The starting design was a nanobody of 113 residues with no reliably predicted way of sitting on its target, a DUF35 domain-containing protein from Actinomycetes. All structures and outcomes here were inferred by computation from predicted interfaces, and none was measured.

The target sequence: MSAHEFTNTRDRPRLDRDSGRLVGTRCTECGAVSWPGRAVCYRCGQATMAISEFANRGRILSYTTVWVARPGLAPPYTLGQIQLDDDGPLVFGHIRELGDGTRVPVPVRMVVADTDDAVPPFWFEPA

The starting nanobody: QVQLQESGGGLVQAGGSLRLSCAASGNISSGRSMGWYRQAPGKEREFVAAINSFGRTGYADSVKGRFTISRDNAKNTVYLQMNSLKPEDTAVYYCASANSYYWGQGTQVTVSS

Folding the sequences together gives this model.
Amino acid sequence: MSAHEFTNTRDRPRLDRDSGRLVGTRCTECGAVSWPGRAVCYRCGQATMAISEFANRGRILSYTTVWVARPGLAPPYTLGQIQLDDDGPLVFGHIRELGDGTRVPVPVRMVVADTDDAVPPFWFEPA
Amino acid sequence: QVQLQESGGGLVQAGGSLRLSCAASGNISSGRSMGWYRQAPGKEREFVAAINSFGRTGYADSVKGRFTISRDNAKNTVYLQMNSLKPEDTAVYYCASANSYYWGQGTQVTVSS
């Protein structure tokens, strides 16, 4: 099973389109998680990070909407911090279908774009 | 699905006024921020104005004092009142909804001197 997302490099986020889940690393010694993945555990300092798939549900902890941005992805868009379930990582990602003034935390599900070259390739929506 | 439908564009002389409308449909919540963008030929799309569901507004410097964004939540519609129009305001105007990543097809505004 190959993850195909931003490319399979050490520094880049990974998304497994078949499972619909983010792929990063979890320390086999202390359980610390990272997305994007890391070779060395940031908590205990050992080279014990193993590849792990993460939950495709979680909660928004904070968010903001961008109306004016530099060239690139055309605004408006909403970004936030999402805590993935099952002791998953805290990820920064796009959020859709969220009403103004929605109180955090907000339960969400991950949605994967239909095409490999979409920007963003995934986002979160209220569950 | 969210759908956005702009209307109210047309040809107007410099100094004139137009009112654009953006009707939102589908399952869009009336609690969403809405905005207007414009794109002149050969230029990048630029921000014009935005309004959140609580009525707070923001404007591009180039239109402050001349344009007013407002909304009618009962009709799920956003308006852009454009006064003191200049030839530089000539563009296709697009409505956008925050958090839904949808755009309308746009409405042409042409300001003649």

Residues are numbered sequentially along each chain, without an antibody numbering scheme. Every mutation was in the binder, and each variant was made from and compared with the best design so far, called the baseline.

The first variant carried R32G, in CDR1, and its predicted binding was reduced. The mutation removed a long, positively charged side chain and gave the backbone more freedom. Neither design settled into a dependable pose, so the result could not be traced to a contact.

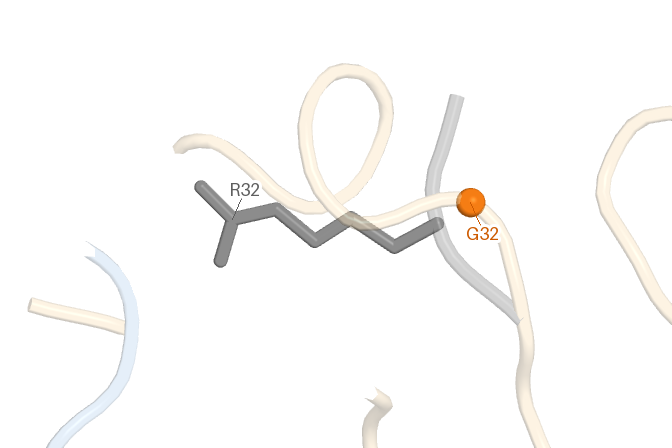
R32G, with the old binder laid onto the new pose, the old side chain gray and the new one orange; target residues, blue in close-ups, are too distant to be drawn. Dashes in these pictures mark polar contacts in a single prediction; the discussion ignores those that don't recur across predictions.

R32K/S33D also gave lower predicted affinity. Lysine kept the positive charge at position 32, while aspartate placed a negative charge beside it. The binder's placement remained uncertain, and the two effects could not be separated.

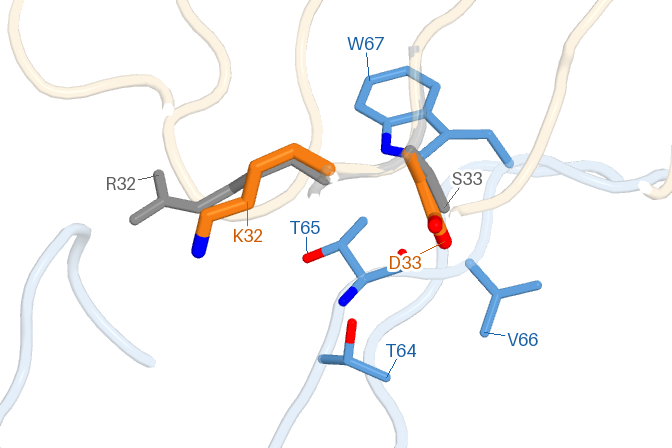
R32K/S33D, with the old binder laid onto the new pose, near target T64, T65, V66 and W67.

F54Y/Y101W was computed to be unfavorable. Both positions stayed aromatic, with a hydroxyl added in CDR2 and a larger ring system in CDR3. No trustworthy interface emerged to explain the decline.

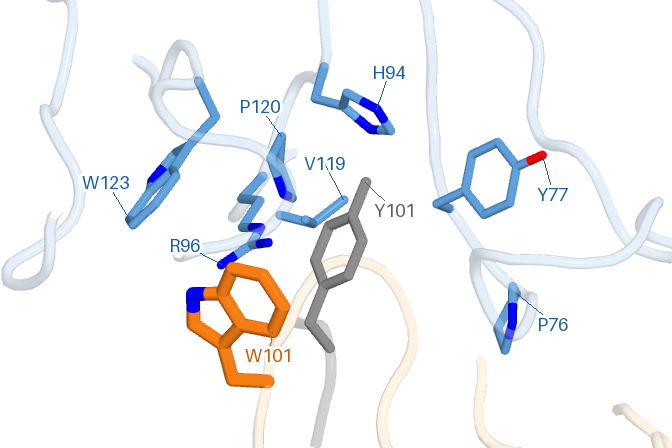
Y101W, with target residues including P76, Y77, H94 and R96.

With S100R, predicted binding was reduced. A small hydroxyl side chain in CDR3 became a long, charged one, but the contacts of both were unresolved.

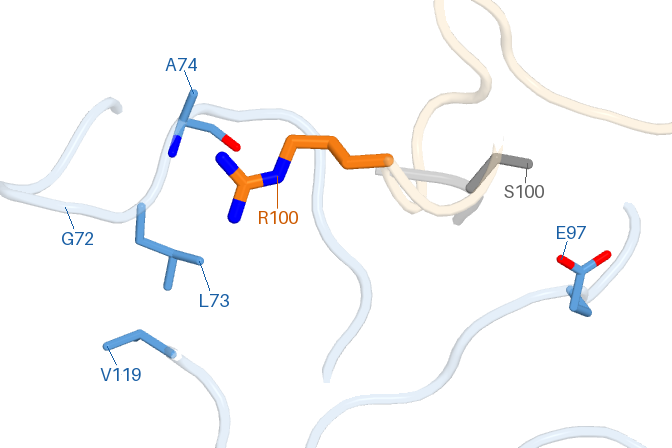
S100R, with target G72, L73, A74, E97 and V119.

N99R, one position earlier, lowered predicted affinity as well. Here arginine replaced a short, neutral amide, and again the added charge brought no well-defined pose.

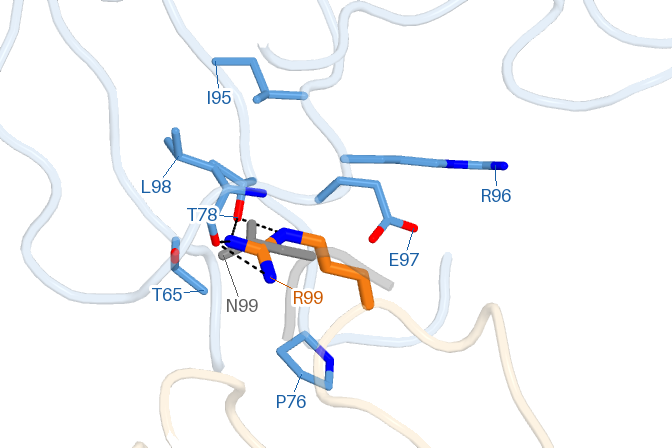
N99R, with target residues including P76, R96, E97 and L98.

M34F left predicted binding essentially unchanged, and it was not kept. This CDR1 position commonly points into the core of a nanobody, so an exchange of hydrophobic residues may have done little to the binding surface. There were no reliable contacts against which to check that idea.

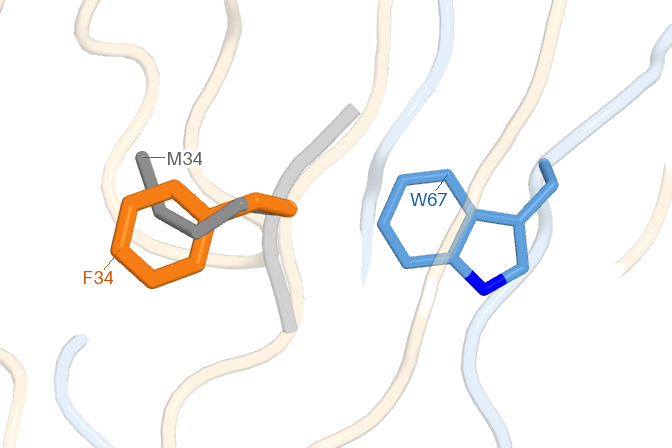
M34F, with target W67.

Y101V was computed to be unfavorable. It exchanged an aromatic ring in CDR3 for a small, branched side chain. With the pose still uncertain, the cause was unclear, and the starting design remained the baseline.

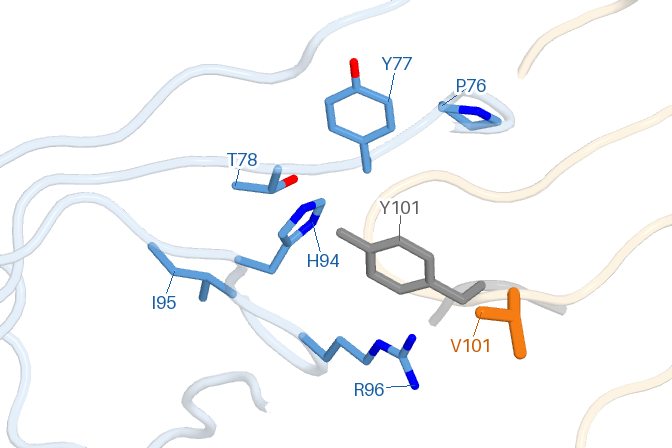
Y101V, with target residues including P76, Y77, H94 and R96.

S33T/A98V greatly improved predicted binding. The nanobody now took up a well-defined pose, in which its T33 hydrogen-bonded to target D100 through both backbone and side chain, and its V98 rested against target P76. Threonine keeps the hydroxyl of serine, a good partner for a carboxylate, and valine offers a proline ring more nonpolar surface than alanine does. Both new residues also branch close to the backbone, which may have steadied their loops. Neither was tested alone, so the gain belonged to the pair, and both were carried forward in the new baseline.

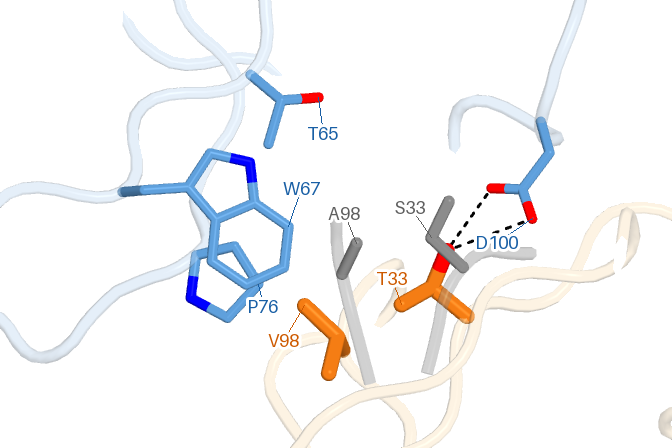
S33T/A98V, with target T65, W67, P76 and D100.

On this baseline, R32Y gave lower predicted affinity. The arginine had only grazed target E97 and D100, whereas the tyrosine lay against target G99. Elsewhere, binder E44 lost its hydrogen bond to the backbone of target G72. A positive charge near acidic residues can be useful even without close contact, and the new packing probably did not make up for its removal.

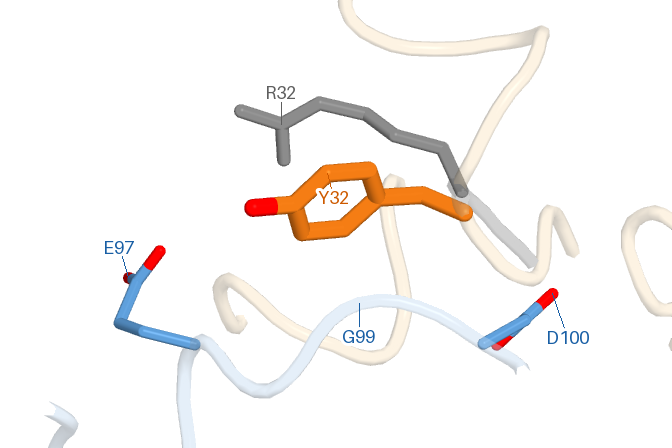
R32Y, with target E97, G99 and D100.

V98F/Y101F was computed to be strongly unfavorable. In the baseline, binder V98 had met target P76 and binder Y101 had leaned on target R96, but the variant could no longer be placed with confidence. Phenylalanine may have been too bulky for the space beside the proline, although the loss of the tyrosine hydroxyl could also have mattered.

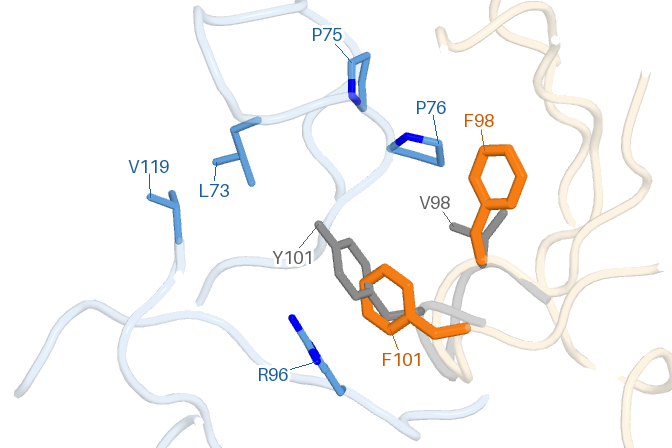
V98F/Y101F, with target L73, P75, P76, R96 and V119.

Predicted binding fell sharply with S53K/F54S, in CDR2. Binder S53 had fitted against target D100, hydrogen-bonding to it through backbone and hydroxyl, while binder F54 had covered target D100 and G101. After the change, no dependable pose remained. Lysine might seem a natural partner for aspartate, but its charge sits at the end of a long chain and may not have reproduced the close geometry of serine. The simultaneous removal of the aromatic ring was an equally possible cause.

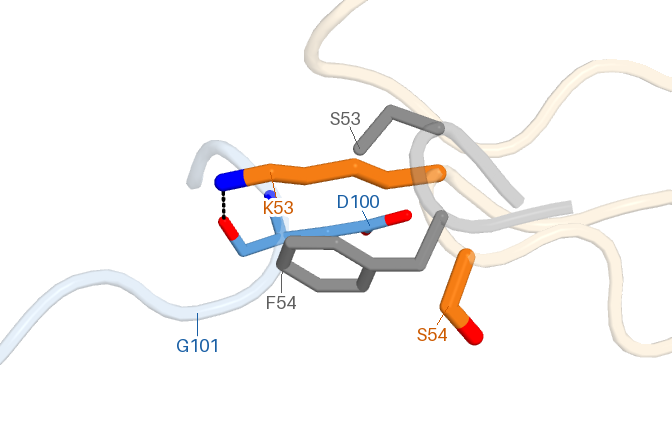
S53K/F54S, with target D100 and G101.

G31N/G58I reduced predicted binding. Binder N31 kept the main-chain hydrogen bond that glycine had made with target D100 and added contact with target G99. Binder I58 pressed against target W67, which glycine had scarcely reached, and binder R32 gained packing with target E97. Against these gains, binder F54 lost its contact with target D100. That loss, or the cost of replacing glycines with less flexible residues, may have outweighed the added packing.

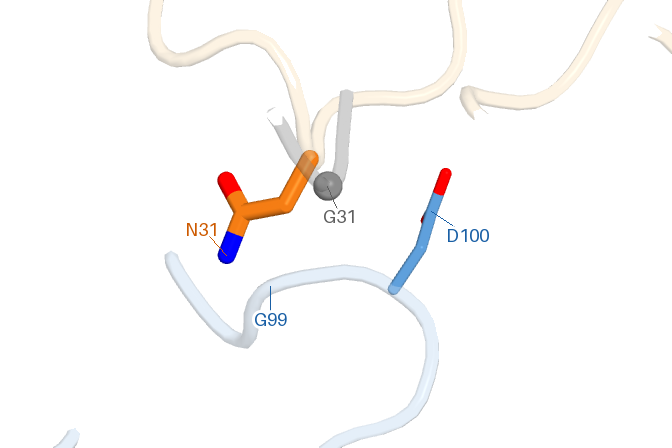
G31N, with target G99 and D100.

N52M raised predicted affinity. The asparagine had made only glancing contact with target D100, whereas methionine packed against both that residue and target W67. Binder R56 also came to rest on the tryptophan, although the hydrogen bond from binder E44 to the backbone of target G72 was lost. A flexible, nonpolar side chain suits the broad face of an indole ring, and methionine plausibly filled space that asparagine had left open. N52M joined S33T/A98V in the baseline.

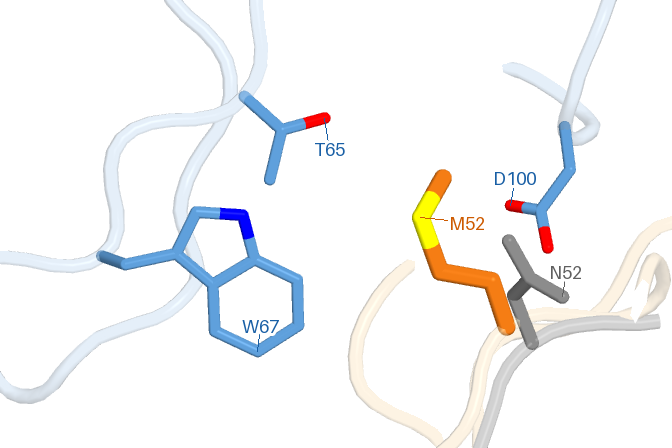
N52M, with target T65, W67 and D100.

S53L/F54H was computed to be unfavorable. Leucine preserved the packing and the backbone hydrogen bond to target D100, but had no hydroxyl with which to make the side-chain bond. Histidine made no consistent contact, where phenylalanine had lain over target D100 and G101. The variant thus gave up both polar and nonpolar interactions around the same aspartate, and either loss could have contributed.

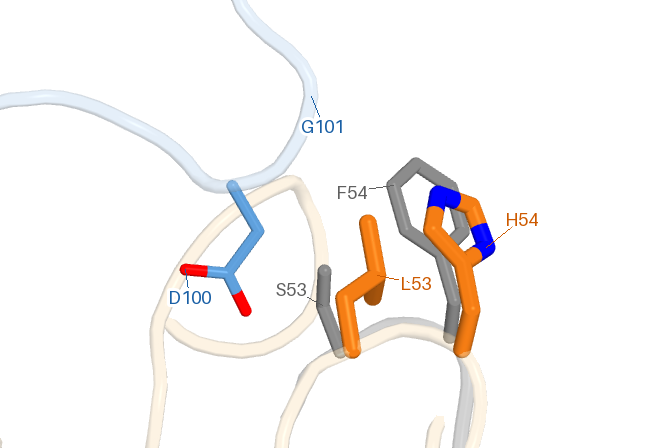
S53L/F54H, with target D100 and G101.

For F54H/V98M, predicted affinity was lower. Histidine only brushed target D100, in place of the fuller contact made by phenylalanine, while methionine still met target P76 as valine had. Elsewhere, binder T33 lost its backbone hydrogen bond to target D100, and binder F47 lost contact with target P76. The longer residue at position 98 may have shifted the interface. Histidine at position 54 had packed poorly in this variant and the previous one, but in neither was its effect isolated.

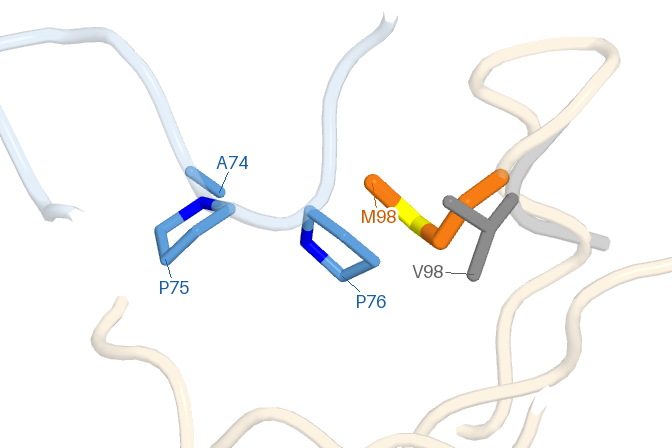
V98M, with target A74, P75 and P76.

G31Y/S100K greatly reduced predicted binding. Tyrosine retained the main-chain hydrogen bond with target D100. At binder position 100, the hydrogen bond from serine to target E97 gave way to packing and a salt bridge from lysine. These contacts did not explain so large a decline. Two bulky residues may have strained their loops, and a new salt bridge was evidently no guarantee of a better prediction.

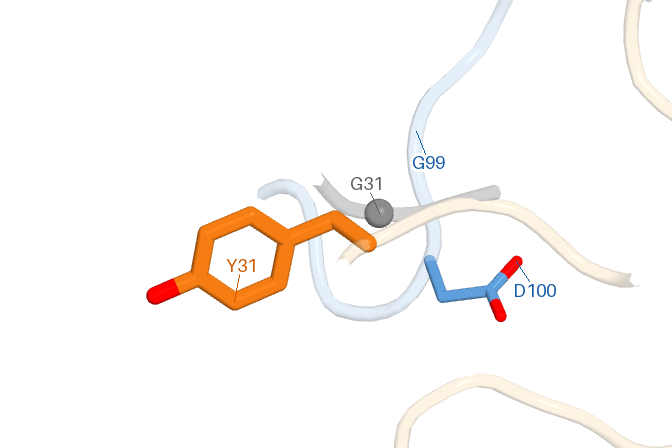
G31Y, with target G99 and D100.

With S100T, predicted binding was about the same. Threonine lay against target E97 but did not keep the hydrogen bond that serine had made, so one modest interaction may simply have replaced another. The baseline retained serine.

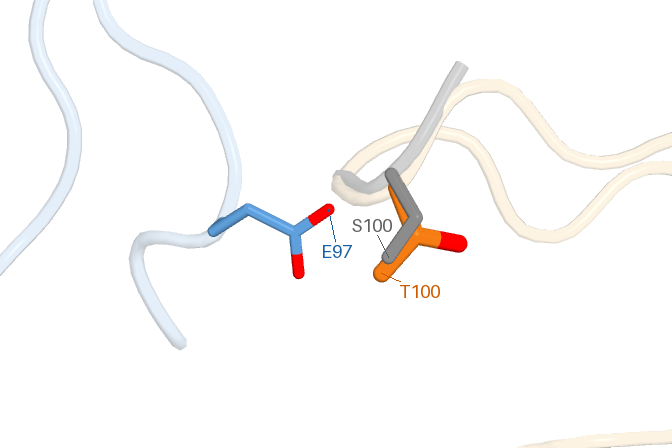
S100T, with target E97.

N99Q was computed to be favorable. Like asparagine, glutamine made a main-chain hydrogen bond with target E97 and hydrogen-bonded to the backbone of target L98 and to target D100. It also packed against L98, while binder F54 lost its contact with target G101. The extra methylene probably allowed a closer fit while preserving the polar interactions of the amide. The mutation was kept.

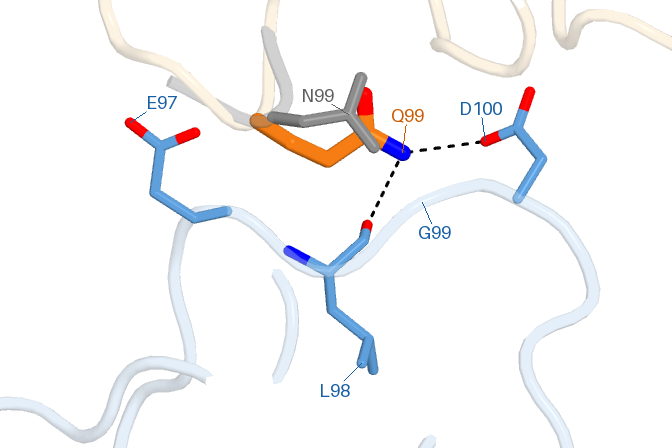
N99Q, with target E97, L98, G99 and D100.

The best design overall was therefore S33T/N52M/A98V/N99Q. It had a confidently modelled interface and far higher predicted affinity than the starting nanobody.

Its sequence: QVQLQESGGGLVQAGGSLRLSCAASGNISSGRTMGWYRQAPGKEREFVAAIMSFGRTGYADSVKGRFTISRDNAKNTVYLQMNSLKPEDTAVYYCASVQSYYWGQGTQVTVSS

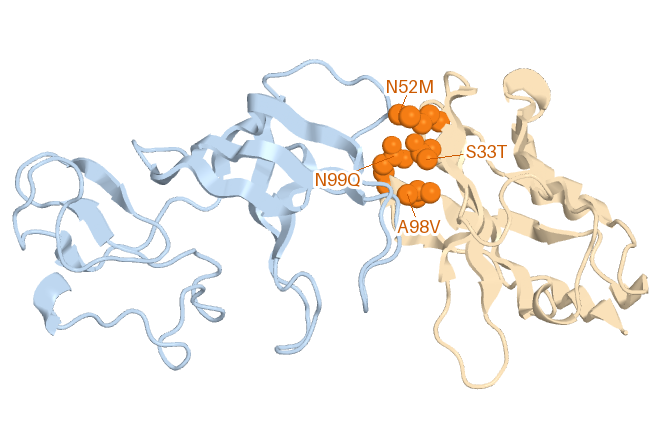
The whole final complex, with the target pale blue, the binder pale orange and the side chains of S33T/N52M/A98V/N99Q as orange spheres.

Taken together, the predictions favored a binder that engaged two chemically different patches. The first was the acidic target loop from R96 to D100, where the aspartate drew hydrogen bonds from all three CDRs, through binder G31, T33, S53 and Q99. The favored residues were glycine at 31, small hydroxyl side chains at 33 and 53, and the longer amide at 99, with phenylalanine at 54 lying against the aspartate. Alongside them, binder R32 formed a salt bridge with target E97 in the final design, serine or threonine at binder position 100 met the same glutamate, and binder Y101 rested on target R96.

The second patch, target W67 and A74 to P76, was largely nonpolar. Here the predictions favored a flexible hydrophobic residue at binder position 52 and a compact, branched one at 98. Binder A50 and the framework residues Y37 and F47 completed this surface, with Y37 also hydrogen-bonding to the backbone of target P75, although these positions were never varied.

The predictions disfavored replacing binder R32 with an uncharged residue. They also went against variants that enlarged positions 31 or 58, put a residue larger than valine at 98, gave up S53 or F54, or placed a long, positive side chain at 99 or 100. Most of those warnings came from paired mutations or uncertain poses and are correspondingly tentative. What the predictions favored most was modest growth of side chains, keeping hydrogen-bonding groups around target D100 while adding nonpolar contact with target W67 and P76.